# Side-chain substitutions in a minibinder against holo-[acyl-carrier-protein] synthase

A protein surface that mixes hydrophobic and charged side chains poses a double problem: a binder must cover the nonpolar groups while leaving the charges paired or solvated. The site examined here, on holo-[acyl-carrier-protein] synthase from Bacillales, was such a surface, formed by helices and adjoining loops. All structures were computed, and mutants were judged by predictions about their interfaces, not by measured affinities.

Target sequence: MIYGIGTDLVELKRFQSIDLQRFALRICTKEEIERLPHHPTRFLESLAGRFAAKEAFSKACGTGIGAKLGWLDIEILPNQDGKPVLQIAKQAKMRLFPGKEVHAHVSITHTESYAMAMVVLEEIHNHS

Starting binder, 63 residues: NEEELMRRTIEYFRQFHKALDANRGEEARRVLDDFRAFVEKNKYGAAFLEMMEERLAKYEAEQ

This is the structural model for those sequences.
Amino acid sequence: MIYGIGTDLVELKRFQSIDLQRFALRICTKEEIERLPHHPTRFLESLAGRFAAKEAFSKACGTGIGAKLGWLDIEILPNQDGKPVLQIAKQAKMRLFPGKEVHAHVSITHTESYAMAMVVLEEIHNHS
Amino acid sequence: NEEELMRRTIEYFRQFHKALDANRGEEARRVLDDFRAFVEKNKYGAAFLEMMEERLAKYEAEQ
């Protein structure tokens, strides 16, 4: 069952005028940082995509980033095929979805000017 | 070039946290000292240096 859907679109130009290293440390987990691309253009694109994905997730939850959900509660790492997989910190999951099993699915894309993400939240119902 | 500077910055970051995760504070301190010299020489990685210095200070206060 679909529990929520969120999207976010960000202009890449927005990231060209900020301290990207400080921004990465603010929004990325340790594991995410270790996997960031090293080329400046790809670093910017990856951060913009992750920002869009975490914003999309926060919209899908209906909370936004704030007291119930921080940037570091959301971790996006590639699976064995390189597909982005979104994981939620245990404590945040318990705050957001008490008594429910919710799985997040993420898609991230970009053009030369924009990064876009979509998050679908799926509630899992066990049969008894 | 900047790609190489970032690659090395992330490697210092990885080595630092690996040492702290293993509870090897002296090794983490050596990595941080080397990275500080790298940042001073290259004028690159200041945000990472600030974060690592804060993290180590917190770690040492808890010993």

In the starting model, binder helix 1 ran from the target's His38, His39 and Pro40 to its Glu34 and Lys30. Binder helix 3 lay against target Gln21, Arg22, Leu25 and Ile33. Each mutant was made from, and compared with, the current lead, initially this design.

## Arginine 14 to histidine and glycine 45 to histidine

Binder Arg14, in helix 1, packed against target Glu34, while Gly45, in a loop, only grazed target Gln21. The double mutant ranked lower. It adopted a different pose, with His14 against target Ile5 and Thr7 and His45 brushing target Thr109. Lost positive charge or lost loop flexibility might have been responsible.

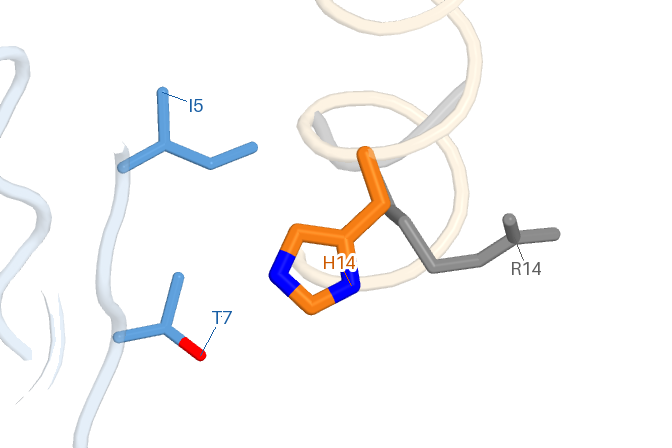
Arginine 14 to histidine near target Ile5 and Thr7, with the old binder laid onto the new pose (old side chain gray, new orange, target blue). Each close-up shows one of several predicted models, with close polar atoms joined by dashes; the text counts only contacts that most of the models share.

## Isoleucine 10 to lysine and alanine 46 to glutamate

Binder Ile10, in helix 1, also rested on target Glu34, and Ala46, in helix 3, lay at the edge of target Gln21. These substitutions were predicted to be strongly deleterious. The pose changed: Lys10 met target Thr7 and Met116, and Glu46 had no persistent contact. Either new charge could have disfavored the original arrangement.

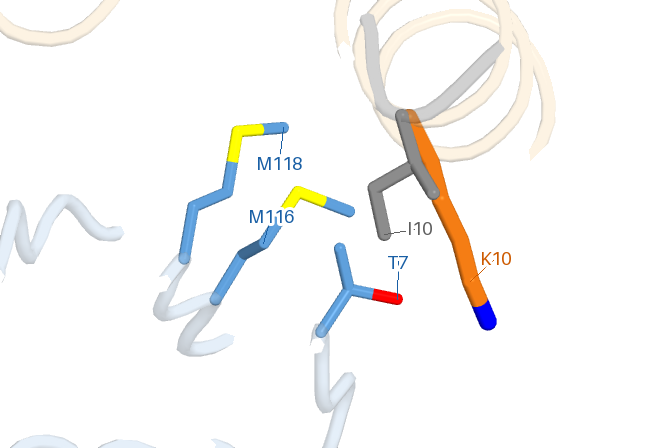
Isoleucine 10 to lysine near target Thr7, Met116 and Met118, with the old binder laid onto the new pose.

## Glutamate 2 to alanine

At the start of helix 1, binder Glu2 lay against target Pro40. Alanine ranked far lower, and the complex could not be modelled confidently. A methyl group may have been too short to cover the proline ring.

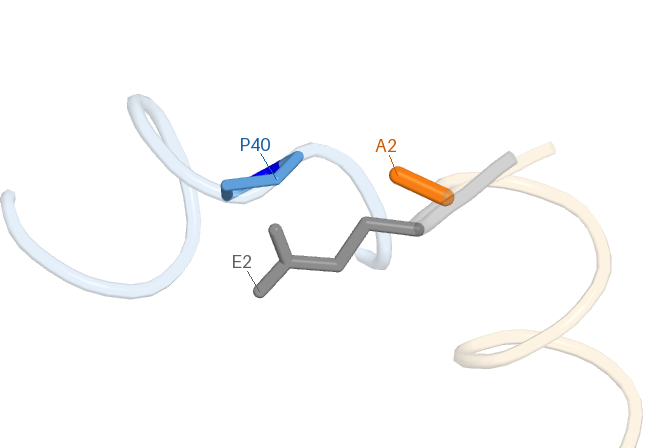
Glutamate 2 to alanine beside target Pro40, superimposed on the earlier pose.

## Phenylalanine 48 to isoleucine

Binder Phe48 projected from helix 3 onto target Gln21, Leu25 and Ile33. Isoleucine was predicted to impair binding severely, and no reliable pose emerged. Although hydrophobic, this shorter, branched side chain probably could not fill the space of the flat ring.

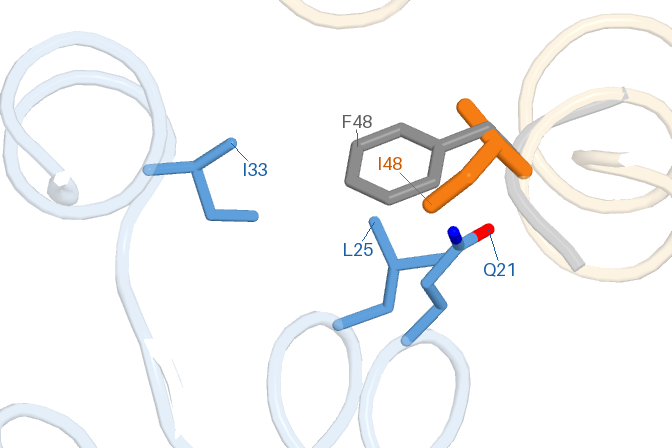
Phenylalanine 48 to isoleucine among target Gln21, Leu25 and Ile33, superimposed on the earlier pose.

## Glutamine 15 to arginine

Binder Gln15, in helix 1, had no lasting contact with the target. Arginine was predicted to be beneficial, and this mutant became the current lead. Arg15 made no stable contact either, so the interface did not explain the gain; an effect on the binder's own helix was possible.

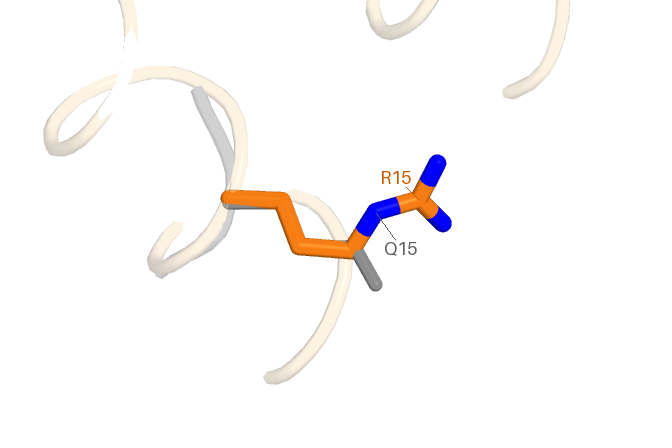
Glutamine 15 to arginine, with no target residue near enough to be drawn.

## Arginine 14 to lysine

This substitution kept the positive charge of binder Arg14, which packed against target Glu34. The mutant ranked far lower and was set aside. Lys14 still touched Glu34, so the contacts offered no explanation for the drop.

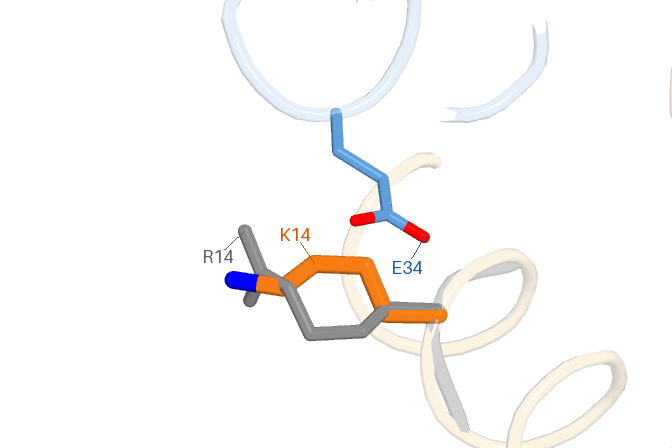
Arginine 14 to lysine beside target Glu34.

## Glutamate 3 to lysine

Binder Glu3, in helix 1, lay against the target's loop residues His38 and His39. Reversing its charge was expected to hurt considerably, and the binder's placement became uncertain. An acid plausibly suited histidines, which can carry positive charge, and also the amino-terminal end of its own helix.

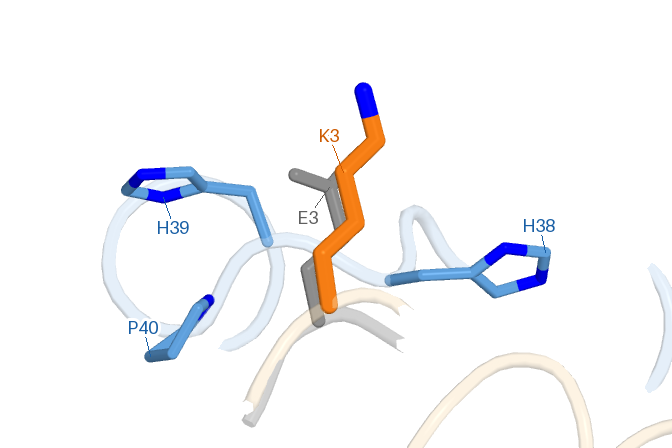
Glutamate 3 to lysine near target His38, His39 and Pro40, superimposed on the earlier pose.

## Arginine 14 to lysine and methionine 51 to serine

Binder Arg14 touched target Glu34, and Met51, in helix 3, rested on target Leu25. Together, the substitutions were predicted to improve binding greatly, and both entered the current lead alongside Arg15. Lys14 and Ser51 kept the same partners. Because Lys14 alone had ranked far lower, Ser51 made the difference in that background, although it was never tested with Arg14. A smaller residue may have let helix 3 settle more comfortably against Leu25.

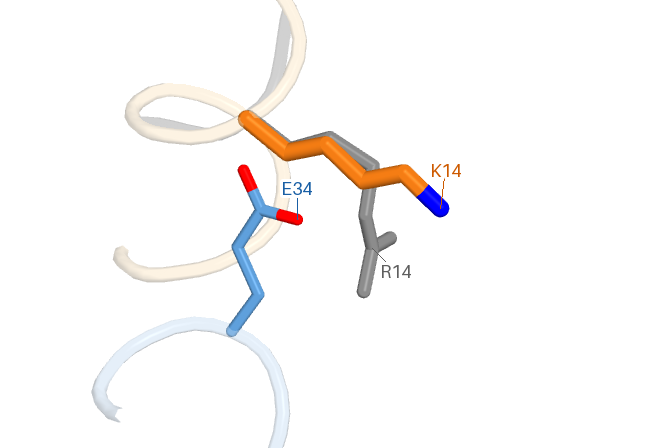
Arginine 14 to lysine in the double mutant, beside target Glu34.

## Lysine 14 to tyrosine and alanine 47 to serine

Binder Lys14 lay on target Glu34, and Ala47, in helix 3, fitted against target Gln21 and Arg22. The mutant fell far down the ranking and gave no dependable pose. Either the bulky, uncharged ring or the hydroxyl added at a close contact could have interfered.

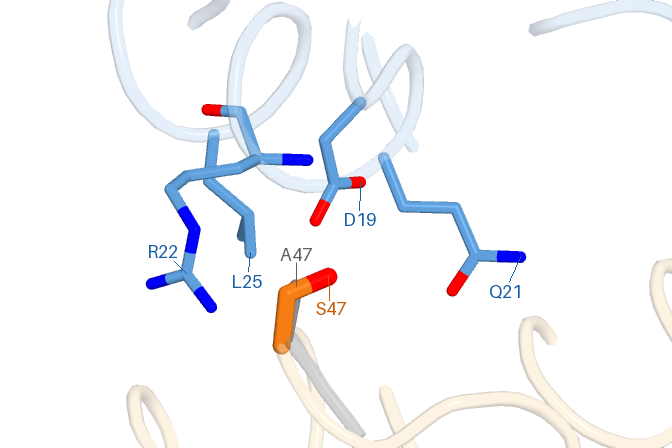
Alanine 47 to serine near target Asp19, Gln21, Arg22 and Leu25, superimposed on the earlier pose.

## Lysine 14 to serine and histidine 17 to lysine

On helix 1, binder Lys14 and His17 touched target Glu34 and Lys30, respectively. A large loss of binding was predicted, and the modelled placement was unreliable. The pair removed a positive charge near the glutamate and added one near the lysine, and either change might have been costly.

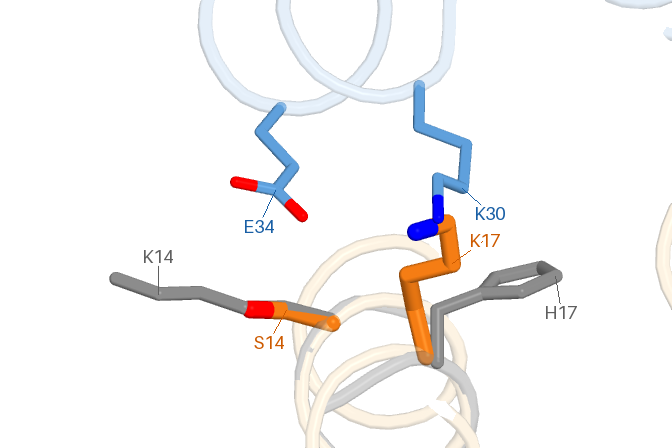
Lysine 14 to serine and histidine 17 to lysine near target Lys30 and Glu34, superimposed on the earlier pose.

## Glutamate 2 to glutamine and methionine 6 to alanine

Binder Glu2 covered target Pro40, while Met6, a turn along helix 1, reached target Gln21, His38 and Phe43. The combination was predicted to be highly deleterious. Gln2 only skimmed His38 and Pro40, and Ala6 retained just His38. Thinner packing was a likely cause, though neither substitution was isolated.

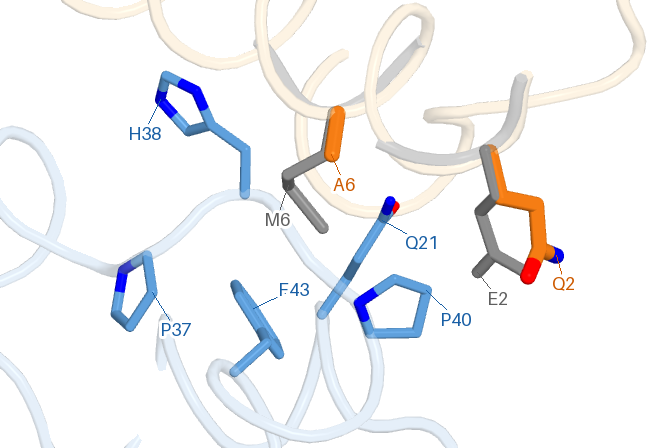
Methionine 6 to alanine and glutamate 2 to glutamine near target Gln21, His38, Pro40 and Phe43.

## Methionine 6 to isoleucine

Binder Met6 spanned target Gln21, His38 and Phe43. Isoleucine, despite its similar size, ranked much lower. Ile6 kept His38 and Phe43 and gained target Pro40, but lost Gln21, suggesting that methionine's unbranched reach mattered more than hydrophobicity alone.

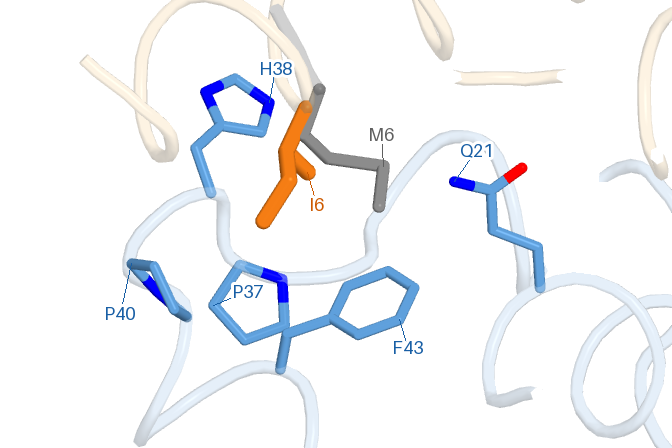
Methionine 6 to isoleucine among target Gln21, His38, Pro40 and Phe43.

## Glutamate 2 to tyrosine and phenylalanine 48 to valine

Binder Glu2 contacted target Pro40, and Phe48 covered target Gln21, Leu25 and Ile33. This pair was expected to hurt substantially and yielded no trustworthy pose. Valine probably shared the shortcomings of isoleucine at position 48, although Tyr2 may also have contributed.

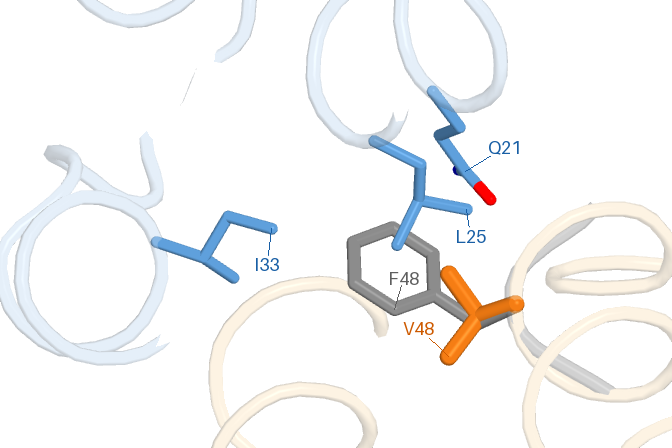
Phenylalanine 48 to valine among target Gln21, Leu25 and Ile33, superimposed on the earlier pose.

## Arginine 55 to valine

Binder Arg55, in helix 3, held its positive charge close to that of target Lys30. Valine was predicted to impair binding markedly. The pose shifted, bringing Val55 against target Met116. Any relief of repulsion may have been outweighed by a poorer helix former, or by a hydrophobic group that favored another surface.

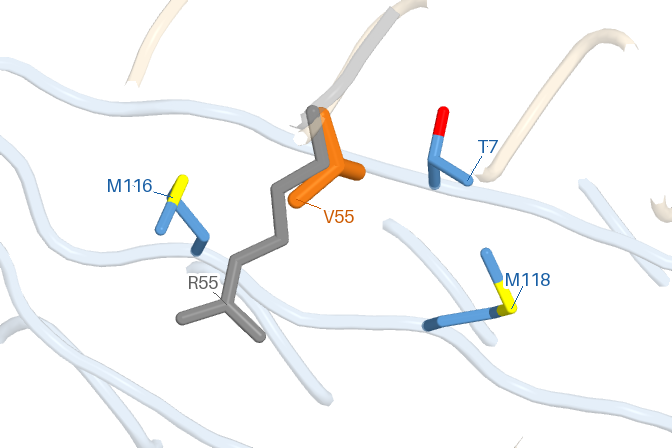
Arginine 55 to valine near target Thr7, Met116 and Met118, with the old binder laid onto the new pose.

## Arginine 7 to asparagine and phenylalanine 48 to tyrosine

Binder Arg7, in helix 1, lay along target His38, and Phe48 faced target Gln21, Leu25 and Ile33. The mutant ranked far below the current lead, with no well-defined pose. Asparagine may have been too short, or the tyrosine hydroxyl may have been unwelcome in a largely nonpolar patch.

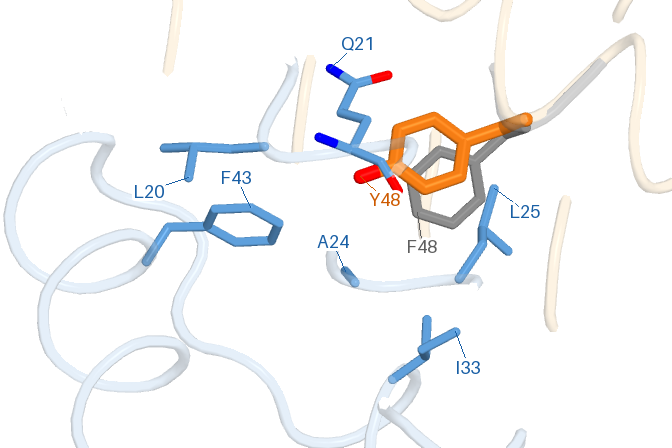
Phenylalanine 48 to tyrosine near target Gln21, Leu25, Ile33 and Phe43, superimposed on the earlier pose.

## Phenylalanine 13 to tryptophan

Binder Phe13, in helix 1, packed against target Lys30, Ile33 and Glu34. Tryptophan was predicted to be deleterious. Trp13 kept Lys30 and Ile33, reached target Leu25 and hydrogen-bonded to the Lys30 backbone, but lost Glu34. The larger ring apparently fitted less well despite its new interactions.

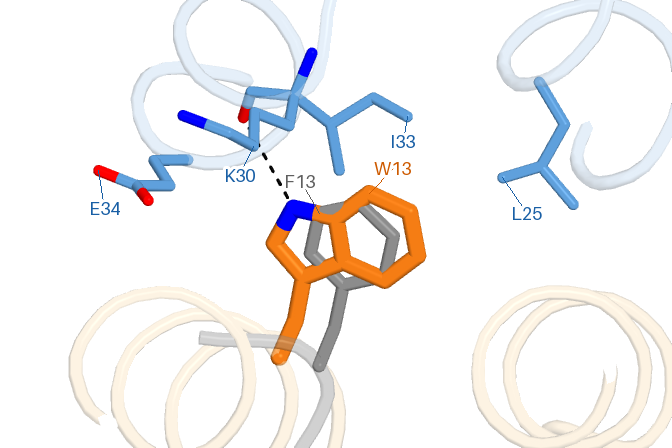
Phenylalanine 13 to tryptophan among target Leu25, Lys30, Ile33 and Glu34.

## What the target asks of a binder

The best design carried glutamine 15 to arginine, arginine 14 to lysine and methionine 51 to serine. It ranked far above the starting binder, and its interface was predicted with confidence.

Final sequence: NEEELMRRTIEYFKRFHKALDANRGEEARRVLDDFRAFVEKNKYGAAFLESMEERLAKYEAEQ

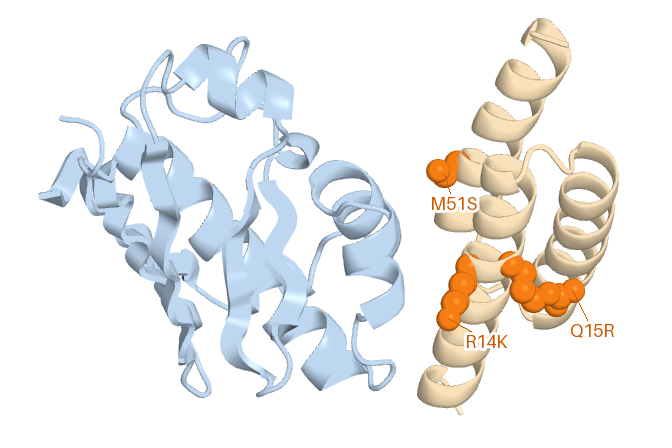
The final complex, with the target pale blue, the binder pale orange and the substituted side chains as orange spheres.

The predictions favored binder Phe48 and Phe13 over the target's Leu25 and Ile33 patch, and a long, unbranched Met6 between target Gln21, His38 and Phe43. Binder Glu2 and Glu3 suited the target's His38 to Pro40 segment. Small Ser51 was preferred beside target Leu25 when paired with Lys14, and Arg15 was favored away from the interface.

The final model also retained salt bridges from binder Asp21 to target Lys30 and binder Glu50 to target Arg22, and a hydrogen bond from binder Tyr44 to target Gln21; none was tested. Binder Arg7, Ile10, His17 and Ala47 supplied further packing but were varied only alongside other positions.

The predictions argued against isoleucine at binder positions 6 and 48, a larger ring at 13, alanine at 2, charge reversal at 3 and valine at 55. Shape appeared to matter more here than hydrophobicity alone or an added hydrogen bond.